# Mutations in a minibinder against an Actinomycetes nucleotidyltransferase family protein

The target was a nucleotidyltransferase family protein from Actinomycetes.

Target sequence: MNEISGLPEFWEEFCSLGKEVDYFVTARLFDGTPAAWPHELNYIRWRHRVATELGVDPMAVQLVGSARLGYSLNPQKNFRKFHESSDLDIAVISPELFDQAWSELRDIIEDEFFAGKKNYLRKLVFEECIALDVILPRLSFGERWSRSRDSFIEDLGEAFINCEVNYRLYRNHKSLRGYQVKSVNIARNRAIEEGVRND

Starting binder sequence: RYVDFRGLSPELEDELNRLLNEILDIVEAGDDDDSEAFEAALEVYREARKALRRHGHAGNEEVLEVFEFAILSH

In silico complex, binder last:
Amino acid sequence: MNEISGLPEFWEEFCSLGKEVDYFVTARLFDGTPAAWPHELNYIRWRHRVATELGVDPMAVQLVGSARLGYSLNPQKNFRKFHESSDLDIAVISPELFDQAWSELRDIIEDEFFAGKKNYLRKLVFEECIALDVILPRLSFGERWSRSRDSFIEDLGEAFINCEVNYRLYRNHKSLRGYQVKSVNIARNRAIEEGVRND
Amino acid sequence: RYVDFRGLSPELEDELNRLLNEILDIVEAGDDDDSEAFEAALEVYREARKALRRHGHAGNEEVLEVFEFAILSH
């Protein structure tokens, strides 16, 4: 069961929403309560709690990924459905934090620790989208964000107690949308390749 | 290639070494600006964080720094 792809479910929803990628992103990836959200929990209050712990505006916080959609748009995960071992992917939109992270990365980019990925790191900043995973410990707000997970996961109870939280920092809403559009197009192309679509 | 992750159970140590070798294989095969290789390595890093959490070692900085170095220095 863990190998069941969410690609057919993606295609059905994509078609039912008129096959427009930008509209699908709005309707399924930004709007409303995430698909994986337990019925008894208040997503907006949790979103505010996350924002408080991270020190950002609540509207800057977007749950994305498989918790948002109900299945992954990541080919590395074979488009699988959200489950108890899935991560919580949190997008943070902040021009101020993005500029701060960029400035801090410029100060350390010549460190041997980054020797193999300098060009990739420069490309991330140019695309205004930074996956913070391995970079977060090197940022001034990194310890705070790393520790804050326990505060807001505790509100969610045992269903999420073992989830990891992954942050991705976006300079603006346009860059977040661009990343989501790219993810949707990957799933669309895969569904076409596998013959899931019927047009 | 095997790292001694001191203070951890043999089961966790073996799992972490498997994940670390997977990262090393990914980054050695990719170019330094290969965003798909970087994203794949990040997924393995996330599995390492989950393994640490499952075994009661969530956020172990010494272990995570080894993984971070493998991803970023290559």
């Amino acid at each position: 069961m863990n190998e069941i792809s969410g690609l057919p479910e993606f295609w059905e929803e994509f078609c039912s929403l008129g096959k427009e990628v930008d509209y699908f992103v709005t309707a399924r990836l930004f709007d409303g309560t995430p698909a994986a959200w337990p019925h008894e929990l208040n997503y907006i209050r949790w979103r505010h709690r996350v924002a408080t712990e991270l020190g950002v505006d609540p509207m800057a916080v977007q749950l994305v990924g498989s918790a948002r959609l109900g299945y992954s748009l990541n080919p590395q995960k074979n488009f699988r459905k959200f489950h108890e071992s899935s991560d919580l992917d949190i997008a943070v939109i902040s021009p101020e934090l993005f500029d701060q992270a960029w400035s801090e990365l410029r100060d350390i980019i010549e460190d041997e620790f980054f020797a193999g990925k300098k060009n990739y790191l420069r490309k991330l900043v140019f695309e205004e989208c930074i996956a913070l995973d391995v970079i977060l410990p090197r940022l001034s707000f990194g310890e705070r964000w790393s520790r804050s997970r326990d505060s807001f996961i505790e509100d969610l109870g045992e269903a999420f107690i073992n989830c990891e939280v992954n942050y991705r920092l976006y300079r603006n809403h346009k860059s977040l949308r661009g990343y989501q559009v790219k993810s949707v197009n990957i799933a669309r192309n895969r569904a076409i390749e596998e013959g899931v679509r019927n047009d | 290639r095997y790292v001694d992750f001191r203070g951890l159970s043999p089961e966790l140590e073996d799992e972490l070494n498997r994940l670390l070798n997977e990262i090393l294989d990914i980054v050695e095969a990719g170019d330094d600006d290969d965003s798909e290789a970087f994203e794949a390595a990040l997924e393995v890093y996330r599995e390492a964080r989950k393994a640490l959490r499952r075994h009661g070692h969530a956020g172990n900085e010494e272990v995570l720094e080894v993984f971070e170095f493998a991803i970023l220095s290559h």

All structures and changes in binding described here were computed, and none was checked by experiment.

## Helices 2 and 3 of the binder

The first mutant combined Glu39 to Asp, Leu72 to Phe and His74 to Asn, and was predicted to be deleterious. Asp39 kept the hydrogen bond to target Tyr120 and the salt bridge to target Arg168. On helix 3, Phe72 lost leucine's contacts with target Phe113 and Phe114 and its backbone hydrogen bonds to target Gly116 and Lys117. The binder shifted, suggesting that the ring fitted poorly. The starting design remained the parent.

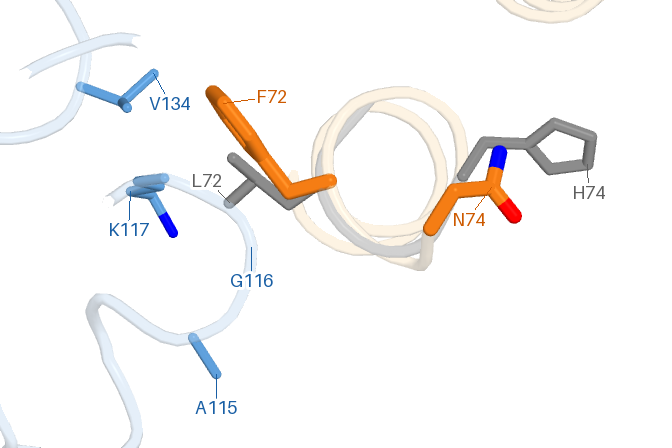
Leu72 to Phe and His74 to Asn near target Gly116, Lys117 and Val134, with the old binder laid onto the new pose (old side chains gray, new ones orange, target residues blue). The close-ups each come from a single predicted structure, whose polar contacts are dashed; the discussion ignores those that don't recur across predictions.

Ser35 to His, Arg46 to Ser and Phe69 to Arg together came out ahead in the prediction. On helix 2, His35 added a hydrogen bond to target Tyr120. Ser46 gave up a salt bridge with target Asp133, but hydrogen-bonded to target Asp87 and removed a positive charge beside target Arg168. Arg69 still lay against target Phe113. No single mutation could be credited, and all three entered the new parent.

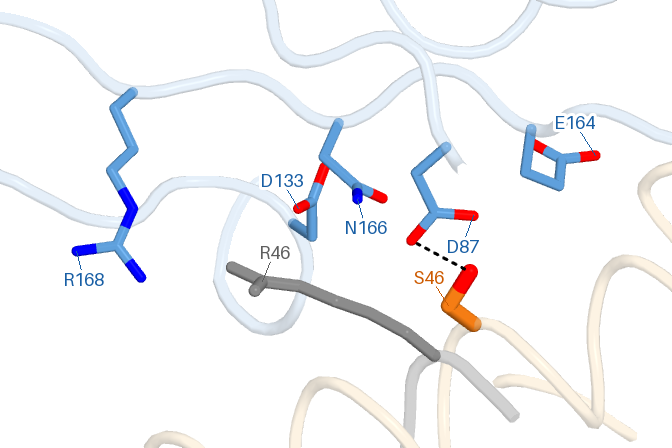
Arg46 to Ser among target Asp87, Asp133, Asn166 and Arg168.

Arg53 to Glu with Arg69 to Gln was computed to be strongly unfavorable, and the binder could not be placed reliably. Arg53 had formed salt bridges with target Asp150 and Glu164, so the charge reversal probably turned attraction into repulsion.

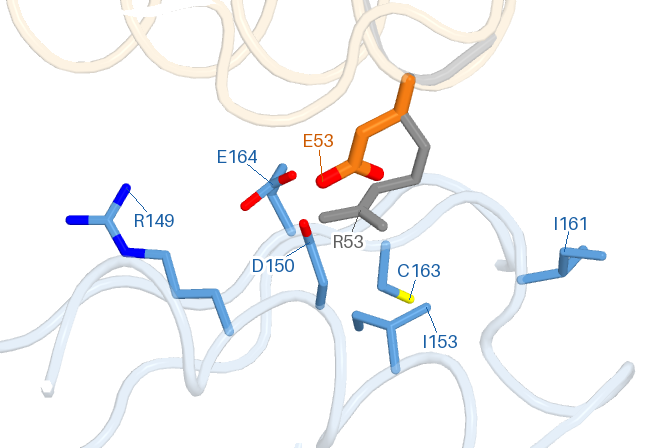
Arg53 to Glu, laid onto the parent's pose, near target Arg149, Asp150 and Glu164.

For Glu36 to Asp with Leu42 to Phe, the predicted effect was strongly negative. Position 36 lost only a marginal contact with target Gln76. Phe42 reached target Asp133 and Asn166 as well as Val134, but binder His35 lost its hydrogen bond to target Tyr120. The extra bulk may have disturbed the seating of helix 2.

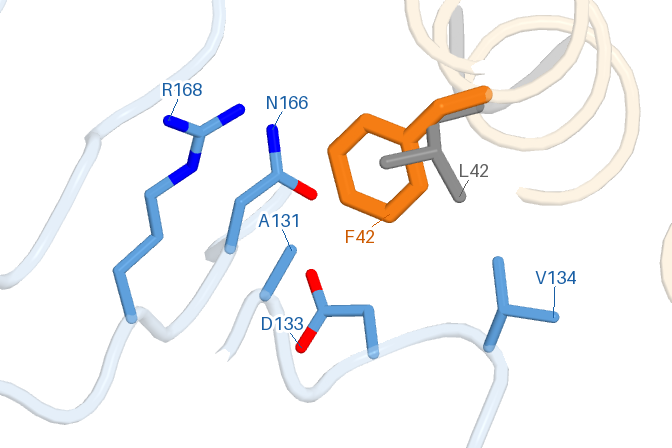
Leu42 to Phe beside target Asp133, Val134 and Asn166.

Leu72 to Phe with His74 to Ser was less likely to bind, by the model. Phe72 again lacked leucine's backbone hydrogen bonds and its contacts with target Phe113 and Phe114, and the binder again moved. Because His74 had only grazed the target, the ring was the likelier cause.

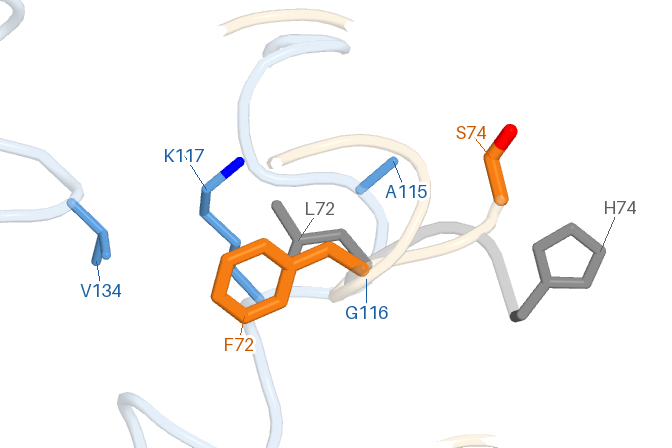
Leu72 to Phe and His74 to Ser near target Gly116, Lys117 and Val134, with the old binder laid onto the new pose.

The mutant carrying Val27 to Ile, Ile71 to Leu and Leu72 to Lys came out far behind in the prediction, with no dependable binding mode. The first two mutations were conservative and peripheral. Lys72 plausibly cost more, bringing a charge to where leucine had met target Phe113, Phe114, Val134 and Ile135.

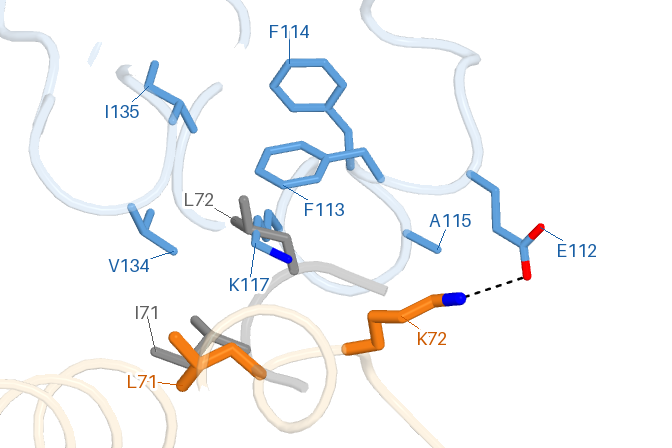
Leu72 to Lys and Ile71 to Leu near target Phe113, Phe114, Val134 and Ile135.

Glu36 to Asp, Arg53 to Ala and Glu68 to Ile were jointly predicted to be highly deleterious, and the complex was uncertain. Ala53 could not replace arginine's salt bridges, and the branched Ile68 may have fitted poorly against target Phe113 and Val134. These effects could not be separated.

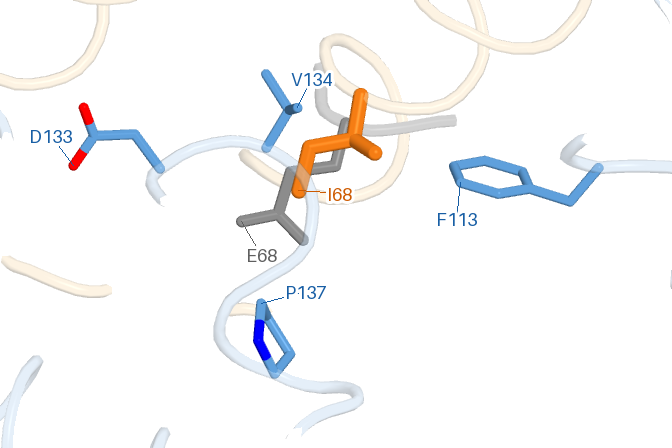
Glu68 to Ile beside target Phe113, Val134 and Pro137.

## The binder's loops and helical faces

Asp32 to Gln with Arg69 to Leu had a large negative predicted effect. Gln32 lost the loop's faint contacts around target Tyr120, and Leu69, although hydrophobic, did not keep arginine's contact with target Phe113. Binder His35, Phe38 and Glu68 also lost interactions, suggesting that both helices had loosened from the target.

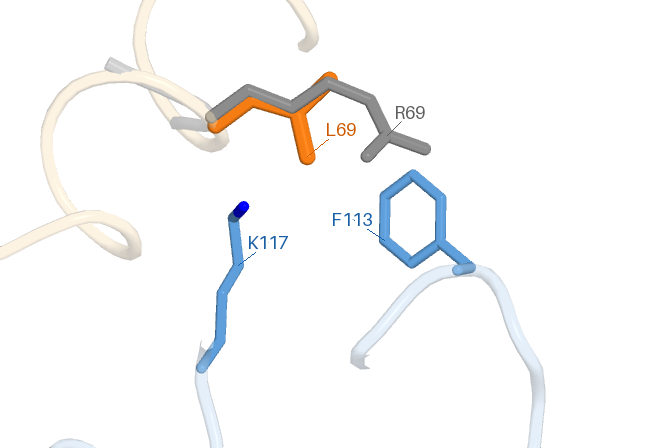
Arg69 to Leu near target Phe113 and Lys117, with the old binder laid onto the new pose.

With Glu36 to Ser, Ser46 to Lys and Ser73 to Trp, the design was much less likely to bind, by the model, and its placement was unresolved. Ser73 had hydrogen-bonded to the backbone of target Glu112, Phe113 and Gly116, a close approach that probably left little room for tryptophan. The serine that had bonded to target Asp87 was also gone.

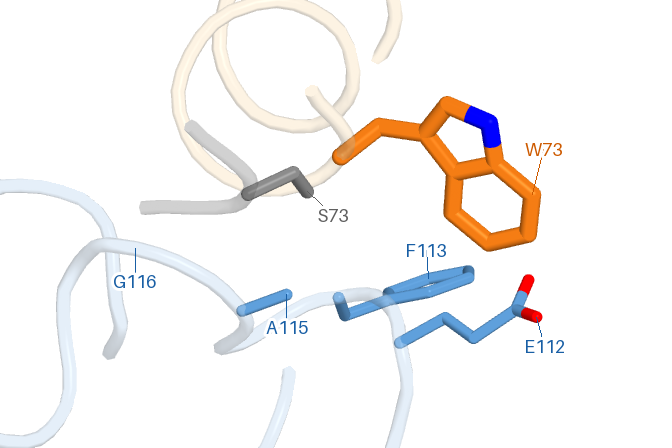
Ser73 to Trp beside target Glu112, Phe113 and Gly116.

Arg53 to Gly, Glu68 to Gln and Leu72 to Ala were computed to be very unfavorable together, and yielded no trustworthy complex. The mutant probably lost both the salt bridges of Arg53 and much of the hydrophobic contact of Leu72. Glycine may also have destabilized helix 2.

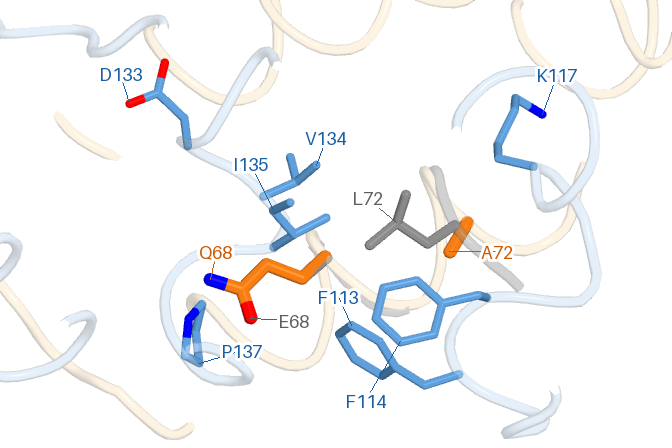
Leu72 to Ala and Glu68 to Gln, laid onto the parent's pose, near target Phe113, Phe114 and Val134.

Phe38 to Trp, Glu65 to Ser and His74 to Gln left the design far behind in the prediction. Trp38 kept target Tyr120 but exchanged target Lys117 for Leu124, Gln74 also reached that tyrosine, and Ser65 lost a slight contact with target Arg138. Helix 2 gained contacts around target Tyr179, which apparently did not offset those lost with target Phe113 and Val134 or the missing hydrogen bond from binder His35.

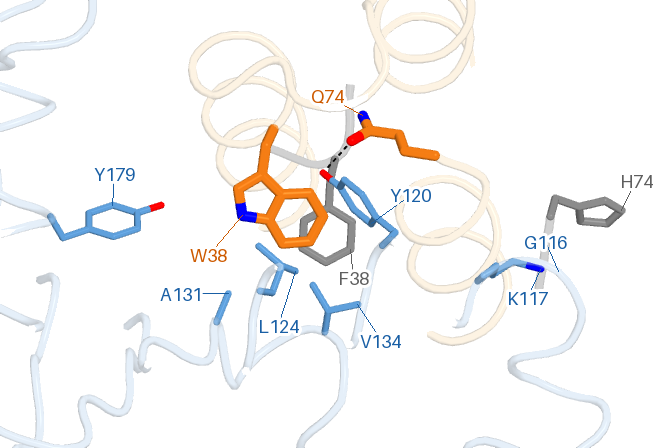
Phe38 to Trp and His74 to Gln near target Lys117, Tyr120 and Leu124.

Glu43 to Asp with Ser46 to Arg was predicted to be beneficial, and this mutant became the parent. The shorter Asp43 gave up a salt bridge to target Lys77. Arg46 regained its salt bridge with target Asp133 and hydrogen-bonded to target Asn166, while binder Arg49 lost its bonds to target Val165 and Asn166. Arginine may suit this acidic spot despite nearby target Arg168, in which case the earlier gain with Ser46 could have come from its companion mutations.

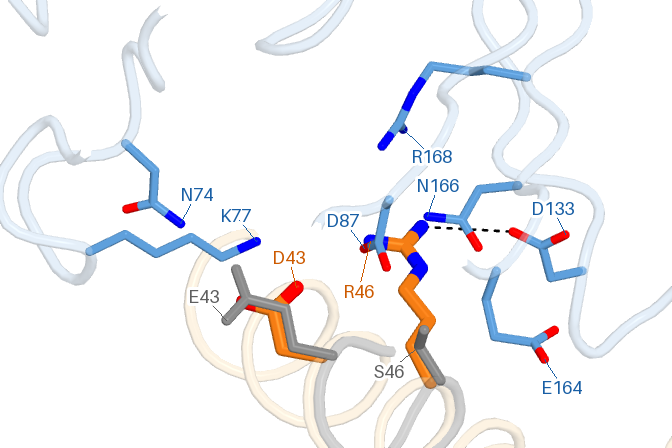
Ser46 to Arg and Glu43 to Asp among target Asn74, Lys77, Asp133 and Asn166.

The predicted effect of Arg49 to Pro with Ser73 to Pro was strongly negative, and no reliable arrangement emerged. Proline lacks a backbone amide hydrogen and probably distorted both helices. It could also supply neither the salt bridge from Arg49 to target Glu164 nor the hydroxyl of Ser73.

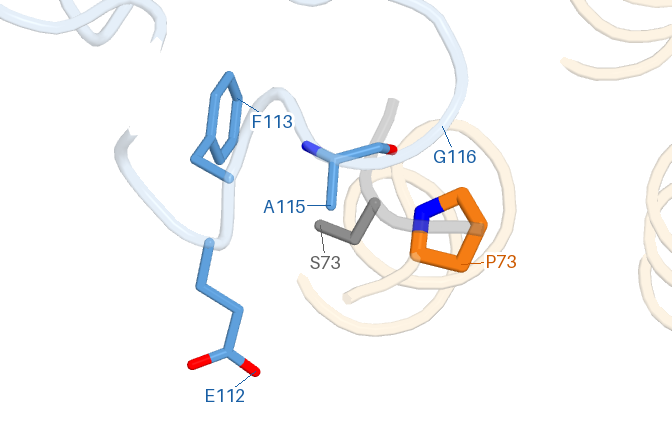
Ser73 to Pro beside target Glu112, Phe113 and Gly116.

A mutant with Asp33 to Leu, Asp34 to Pro and Glu65 to Asp was computed to be highly unfavorable, and its position on the target was unclear. Asp33 had only brushed target Tyr120 and Lys123, and Asp34 had no lasting contact, so these mutations may have acted through loop shape. The shorter Asp65 may also have fallen short of target Arg138, the salt-bridge partner of Glu65.

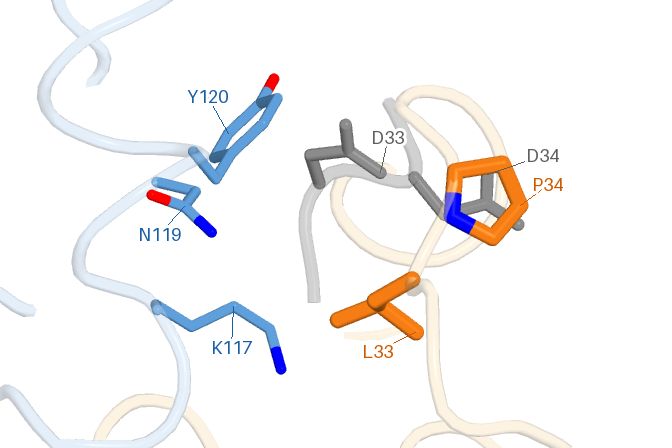
Asp33 to Leu and Asp34 to Pro, laid onto the parent's pose, near target Lys117, Asn119 and Tyr120.

Arg46 to Tyr, Leu72 to Phe and His74 to Asn made binding much less likely, by the model, which did not settle on a complex. Tyrosine could not form the salt bridge to target Asp133, and this plausibly compounded the poor fit inferred earlier for Phe72.

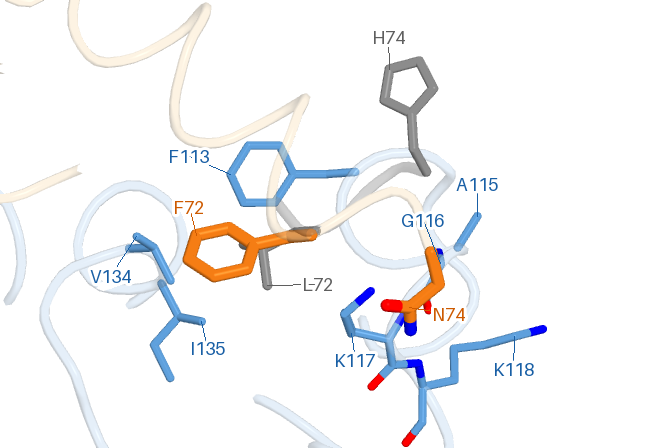
Leu72 to Phe and His74 to Asn, laid onto the parent's pose, near target Phe113, Lys117 and Val134.

## The binder's N-terminal region and the patch around target Phe113

Leu8 to Phe, Leu12 to Asp and Glu22 to Gln were predicted to be strongly deleterious as a set. None of these positions held a steady contact with the target, and the rearranged polar contacts elsewhere did not clearly explain the result. A charge in place of Leu12 on helix 1 may have disturbed the binder's own fold.

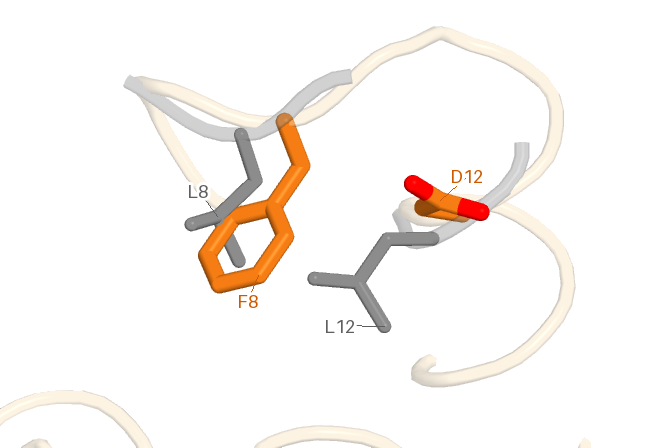
Leu8 to Phe and Leu12 to Asp, with the old binder laid onto the new pose and no target residue close enough to draw.

Asp33 to Trp, Phe38 to Met and Glu68 to Tyr came out far behind in the prediction, without a well-defined complex. Met38 removed the ring that had rested on target Lys117 and Tyr120, and Tyr68 may have crowded target Phe113 and Val134. The bulky Trp33 could also have contributed.

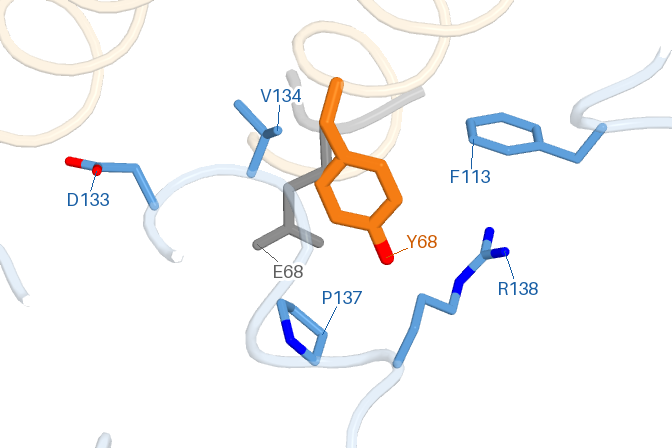
Glu68 to Tyr beside target Phe113, Val134, Pro137 and Arg138.

Asp4 to Arg, Glu68 to Ala and His74 to Asn were computed to be favorable, and all three were kept. Ala68 still touched target Phe113 and Val134, suggesting that a small nonpolar side chain sufficed there. Arg4 made no stable target contact, and Asn74 remained peripheral. Elsewhere, binder Asp33 gained a salt bridge to target Lys123. The gain could not be assigned to any one mutation.

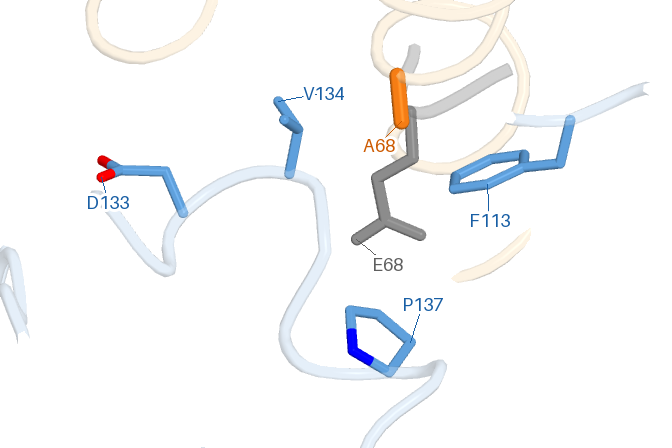
Glu68 to Ala beside target Phe113, Val134 and Pro137.

## The interface as a whole

This last mutant was the best design, and it came out far ahead of the start in the prediction, with a confidently modelled interface. It carried Asp4 to Arg, Ser35 to His, Glu43 to Asp, Glu68 to Ala, Phe69 to Arg and His74 to Asn, while position 46 had returned to arginine.

Final binder sequence: RYVRFRGLSPELEDELNRLLNEILDIVEAGDDDDHEAFEAALDVYREARKALRRHGHAGNEEVLEVFARAILSN

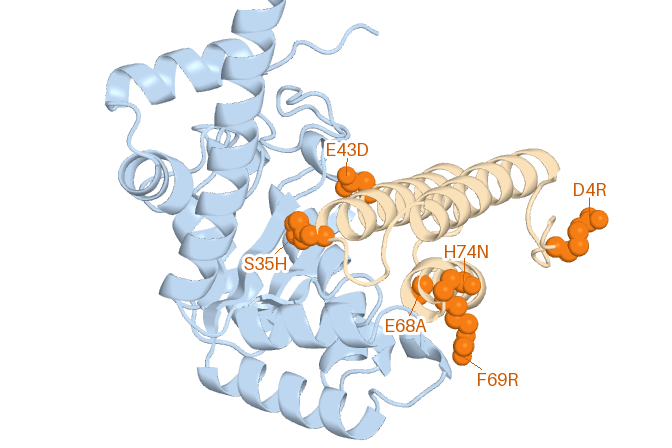
The final complex, with the target pale blue, the binder pale orange and side chains that differ from the start as orange spheres.

The predictions favored a binder with a basic stretch on helix 2, where Arg46, Arg49, Lys50 and Arg53 met target Asp87, Asp133 and Glu164. Binder His35 and Phe38 lay against target Tyr120, and binder Leu42 and Tyr45 covered target Asp133 and Val134. On helix 3, the favored arrangement had Leu72 against target Phe113, Phe114 and Val134, a small Ala68 and a long Arg69 beside it, and Ser73 bonded to the target backbone. Acidic binder residues Asp33, Glu39 and Glu65 paired with target Lys123, Arg168 and Arg138, respectively.

The predictions disfavored every mutant that replaced binder Leu72, Arg53 or Phe38, as well as those with helical prolines, aromatic rings at positions 42, 46, 68 or 73, or a charge at position 12. Because the mutations always came in groups, these preferences for individual positions remained inferences.